The starting design is a 69-residue minibinder, two helices joined by a loop, and it has no reliably predicted way of sitting on its target, bacteriophage lambda head decoration protein D from Hyphomicrobiales.

Target sequence: MADRIAFRQPQTGNQGFARTMKTLGGPVAIVAADQVTGNTVQLLQVPKGFVLTGVYLALTDIDTNGTPTVAVTLGDAGNAARFVASSTIGQAGGSTTTLAATGLYYEFTADTNIALAFGTGSATAVDGTATCYLTGFMK

Starting binder: MSIDPKDVTIEQFRKANQEMFEQLKKMLSSSGSPAGLDPSDPAVAEIFAENEKNLQEMLEALEKKREES

All structures and binding effects here are computed, not measured, and may be mistaken. Each design mutates the incumbent, the best binder so far, and is compared with it.

Design 1 makes F21→T in helix 1 and ranks worse. A large aromatic ring gives way to a small polar side chain less suited to a helix. Neither version has a dependable pose, so contacts cannot explain the drop.

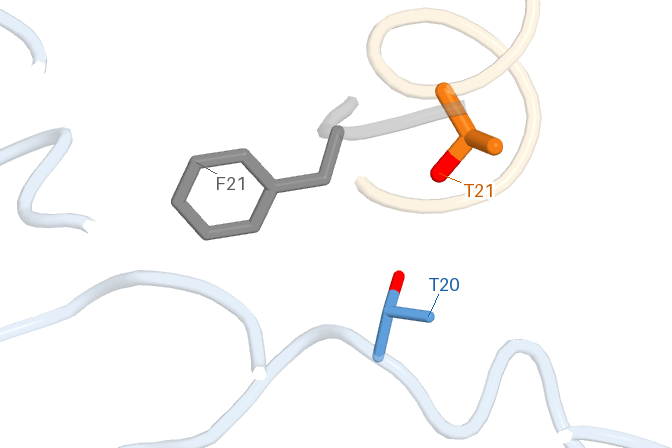
F21→T near target T20, with the old binder laid onto the new pose, the old side chain gray, the new one orange and the target blue. The close-ups each come from a single predicted structure, whose polar contacts are dashed; the text follows the consensus of the predictions, so the two can differ.

Design 2 pairs R14→V with L28→W in helix 1 and ranks about the same. Removing a positive charge and adding a bulky ring leaves the placement unresolved, and the start remains the incumbent.

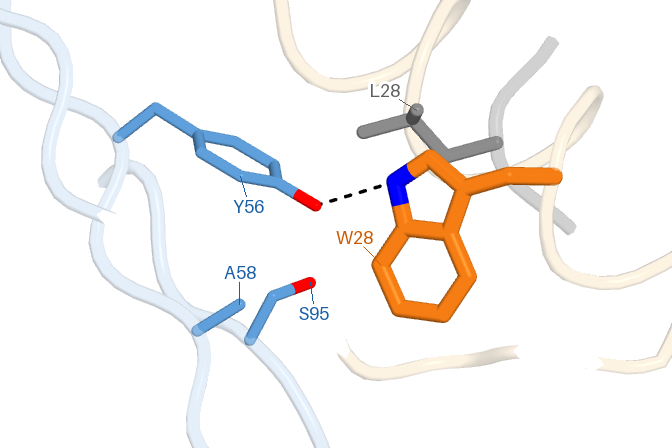
L28→W beside target Y56, A58 and S95.

With R14→Q in helix 1 and D38→P in the loop, design 3 ranks better and becomes the incumbent. The binder now settles across the target's strands, with its Q14 against target L104 and its P38 grazing target P27. Neutral glutamine may suit a leucine neighbor better than arginine does, and proline may stiffen the loop, but their effects cannot be separated.

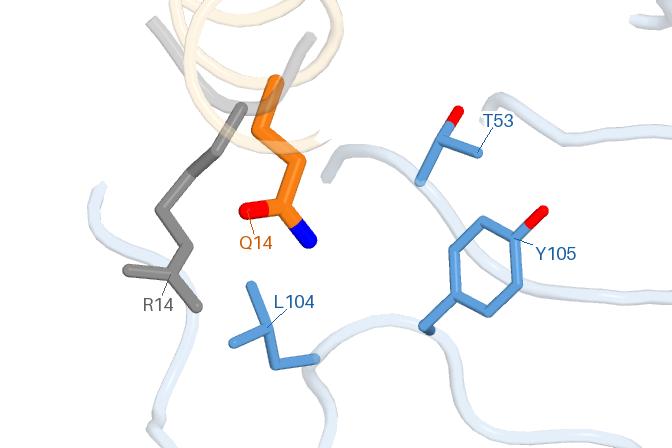
R14→Q with target T53, L104 and Y105.

Design 4, Q56→V in helix 2, ranks worse. Binder Q56 hydrogen-bonds to the backbone of target R19 and M21 and rests against that methionine. Valine's side chain cannot make such bonds, which may be why the pose becomes uncertain.

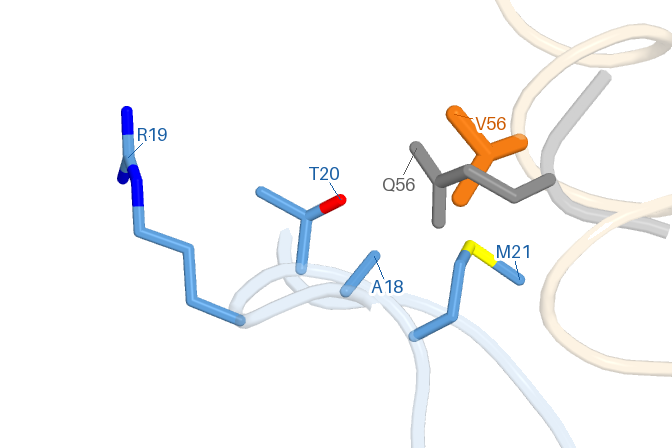
Q56→V alongside target A18, R19, T20 and M21.

Combining L37→K in the loop with F48→Y in helix 2, design 5 ranks far worse. In the incumbent, the L37 backbone hydrogen-bonds to target Y133, and binder F48 lies against target T23 and Y133. The variant has no clear placement. Lysine keeps the same backbone, so the trouble may be the added charge or hydroxyl in largely nonpolar surroundings.

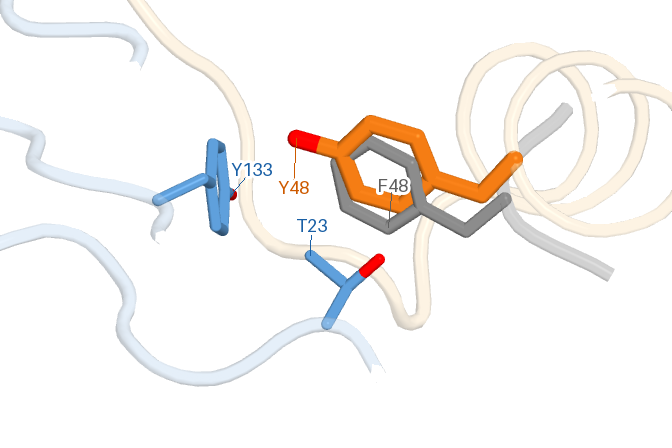
F48→Y near target T23 and Y133.

Design 6 puts K25→P into helix 1 and ranks level with the incumbent, which stays. Binder K25 touches target Y56 and S95 and hydrogen-bonds to the S95 backbone. Proline keeps only the Y56 contact, and binder N17 loses its bond to the backbone of target T53. The contacts do not explain why these losses, and a residue that usually disrupts helices, are tolerated.

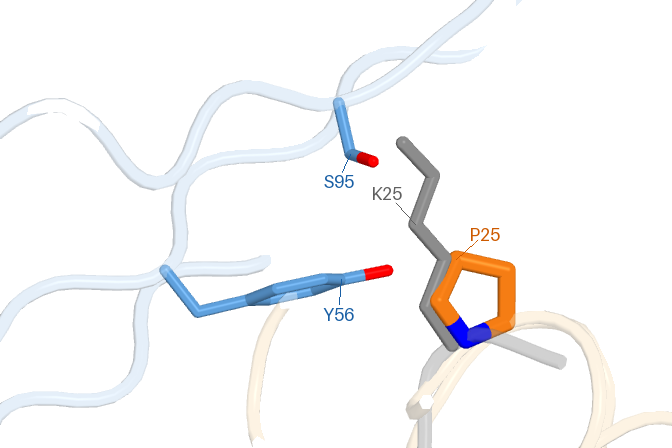
K25→P by target Y56 and S95, with the old binder laid onto the new pose.

At the same position, K25→M makes design 7 rank far worse, with no trustworthy pose. Methionine cannot supply lysine's hydrogen bond to target S95, but neither can proline, so that loss alone is not an explanation.

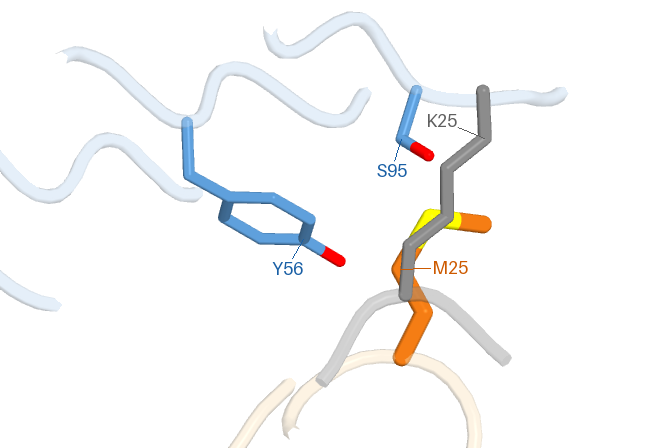
K25→M beside target Y56 and S95.

Design 8 carries K25→T and, in helix 2, E63→G, and ranks worse. The pose is uncertain. Besides replacing the lysine beside target Y56, it removes binder E63's packing and salt bridge with target R19. The missing charge pair could matter, as could two residues that favor helices less.

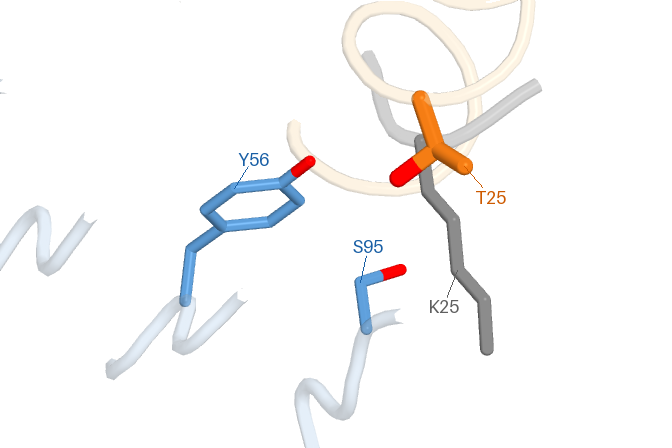
K25→T with target Y56 and S95.

F21→R in helix 1 and V44→A in helix 2 give design 9, which ranks far worse. Binder F21 covers target G54, V55, Y56, T97, Y133 and T135, while binder V44 only brushes Y133. Burying a charge in this uncharged patch is a plausible reason the placement falls into doubt, though the arginine is not tested alone.

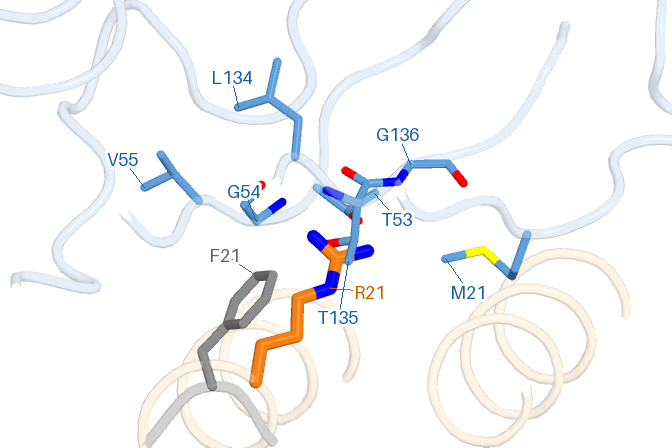
F21→R near target T53, G54, V55 and T135, with the variant laid onto the earlier design's pose.

Design 10 introduces F13→Y in helix 1 and L37→Y in the loop, and ranks worse. Binder F13 sits against target M21 and T53, and binder L37 bonds through its backbone to target Y133. With no settled pose for the variant, a poorly accommodated hydroxyl and a crowded loop both remain possible.

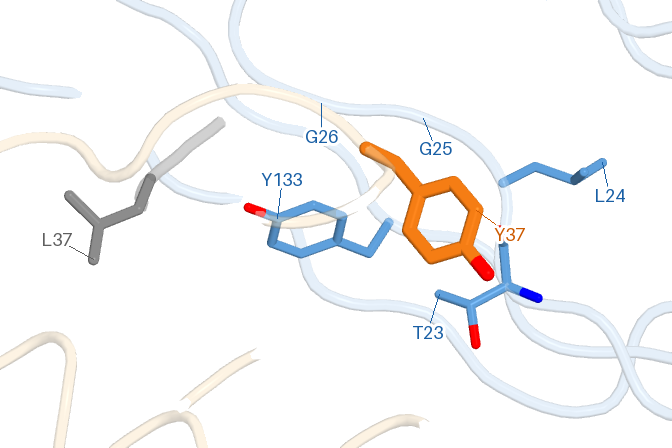
L37→Y near target T23, G25, G26 and Y133, with the variant laid onto the earlier design's pose.

Design 11, Q14→W in helix 1, ranks worse. Glutamine's neighbor, target L104, is hydrophobic, yet tryptophan yields no reliable placement. Its rigid double ring may be too large for the spot.

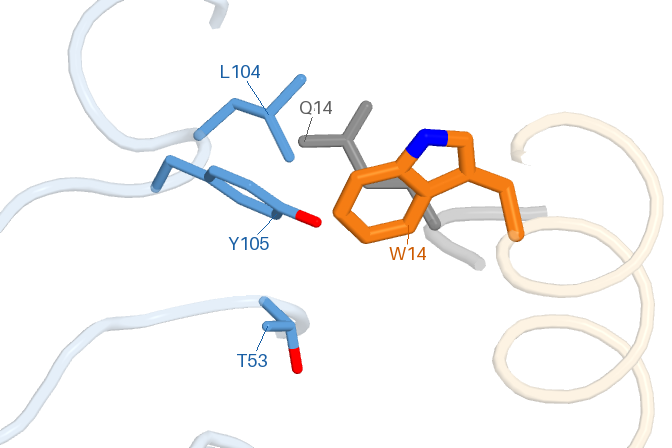
Q14→W with target T53, L104 and Y105.

Design 12 joins F21→M in helix 1 to F48→I in helix 2 and ranks far better, so both carry forward. Each position gives up target Y133 but keeps its other partners: binder M21 lies on target G54, V55, Y56, T97 and T135, and binder I48 on target T23. Target T97 also gains side-chain and backbone hydrogen bonds from binder Q18 and packing from binder K25. Slimmer hydrophobic side chains may let helix 1 seat more snugly, though the credit belongs to the pair.

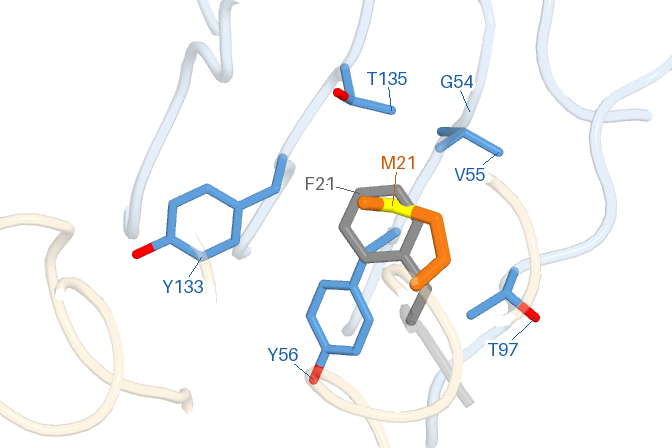
F21→M among target G54, V55, Y56, T97, Y133 and T135.

With L59→V in helix 2, design 13 ranks far worse. Binder L59 nestles against target R19, M21 and F137, and without it the pose is unresolved. Valine is probably too short to fill that space, and it is also a poorer helix former.

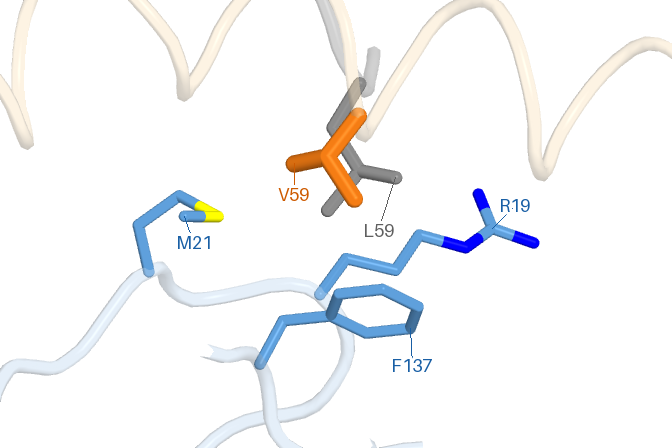
L59→V facing target R19, M21 and F137.

Design 14 makes A35→T in the loop and E52→Y in helix 2, and ranks far worse. Binder A35 touches target T129. Binder E52 lies along target M21 and K22 and hydrogen-bonds to both the side chain and backbone of target T23. Tyrosine is unlikely to reproduce that geometry, although a bulkier loop could also contribute to the now uncertain placement.

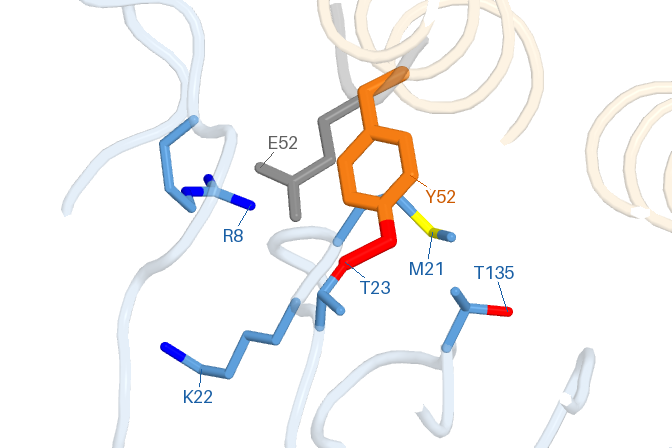
E52→Y near target M21, K22, T23 and T135.

I10→P in helix 1 and K53→R in helix 2 make design 15, which ranks better and takes over as incumbent. Binder I10's packing against target Y105 dwindles to a light touch, and neither residue at binder position 53 holds a steady target contact. The contacts do not explain the gain. Proline near the start of a helix, or arginine within one, may help the binder's own fold.

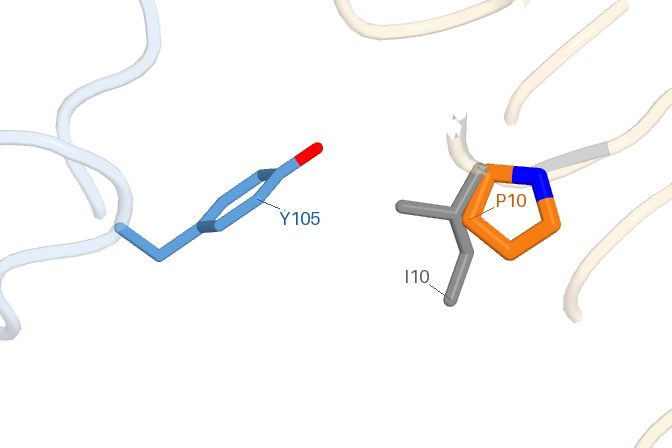
I10→P beside target Y105.

Design 16, F13→W in helix 1, ranks far worse. Tryptophan keeps phenylalanine's current partners, target M21, Y105 and F137, and adds target T53. Binder A35 also gains packing with target T129 and a backbone hydrogen bond to target T131. The added contacts do not account for the fall; perhaps the larger ring strains the fit.

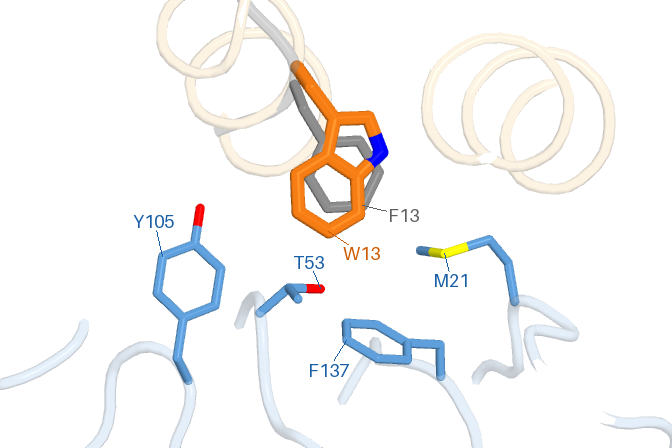
F13→W among target M21, T53, Y105 and F137.

The loop mutation A35→G ranks better in design 17 and is kept. Like alanine, glycine only skims target P27, T129 and T131. With the contacts unchanged, the benefit may come from backbone angles that glycine adopts more easily.

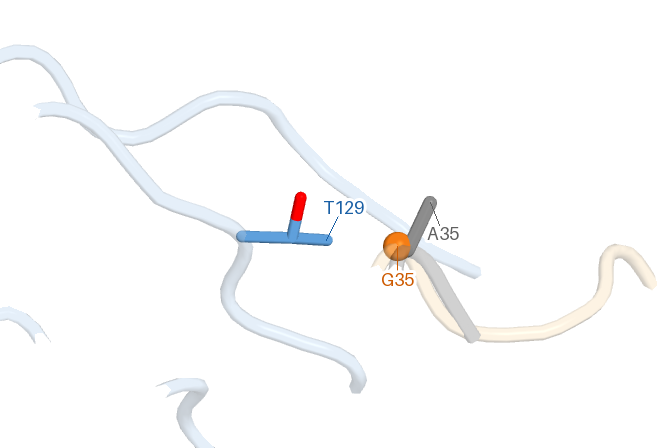
A35→G next to target T129.

Design 18 combines F13→I in helix 1 with L59→V in helix 2 and ranks far worse. Binder position 13 trades target M21 and F137 for T53, and position 59 loses target R19. Along helix 1, P10, N17 and Q18 gain packing with target Y105, G54 and T97 respectively, while binder M20 loses target T23 and T135 and binder M21 loses target G54. Valine alone was already costly in design 13, so isoleucine's share is unknown.

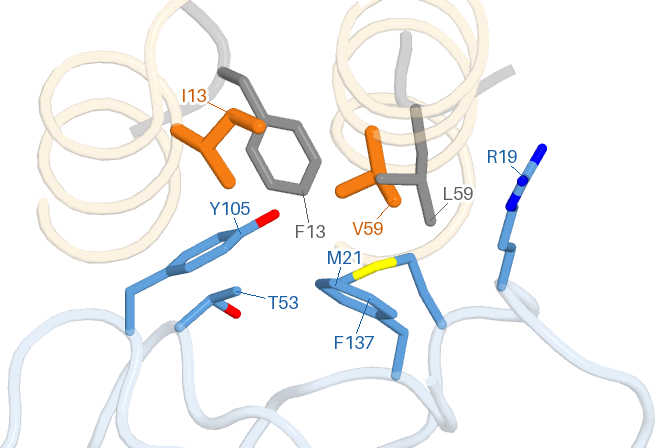
L59→V and F13→I with target R19, M21, T53, Y105 and F137.

The best overall is design 17, carrying I10→P, R14→Q, F21→M, A35→G, D38→P, F48→I and K53→R. It ranks far better than the start, and its interface is predicted with confidence.

Final binder: MSIDPKDVTPEQFQKANQEMMEQLKKMLSSSGSPGGLPPSDPAVAEIIAENERNLQEMLEALEKKREES

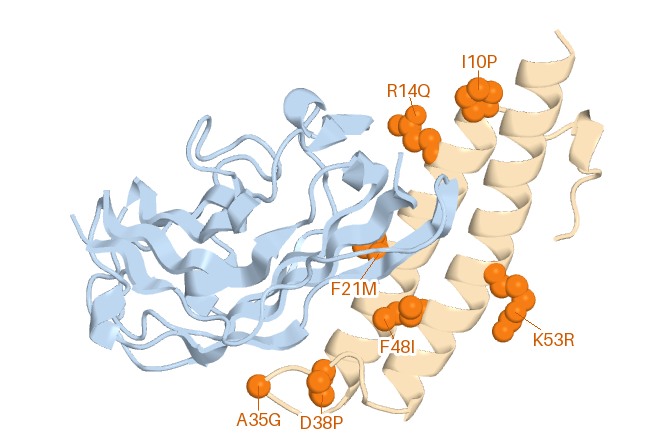
The whole final complex, with the target pale blue, the binder pale orange and side chains that differ from the start as orange spheres.

Against this target, the predictions favor closely sized hydrophobic side chains laid across the strands. Binder F13 and L59 share target M21 and F137. A flexible methionine at binder position 21, paired with isoleucine at 48, is preferred to two phenylalanines over target G54 to Y56 and T23. Binder L24, L28, P39 and V44 surround target Y133, though none is tested alone.

The predictions also favor polar side chains that reach the target's backbone: binder Q18 to target T97, binder E52 to target T23, and binder Q56 to target R19 and M21. Acidic binder E63 pairs with target R19, while binder R66 leaves an untested like charge nearby. The preferred binder loop has glycine at 35 and proline at 38, the latter introduced together with glutamine at 14.

Binder changes to avoid, by these predictions, are tryptophan at 13 or 14, valine at 56 or 59, methionine at 25, and threonine or probably a charge at 21. Extra contacts alone do not signal stronger predicted binding.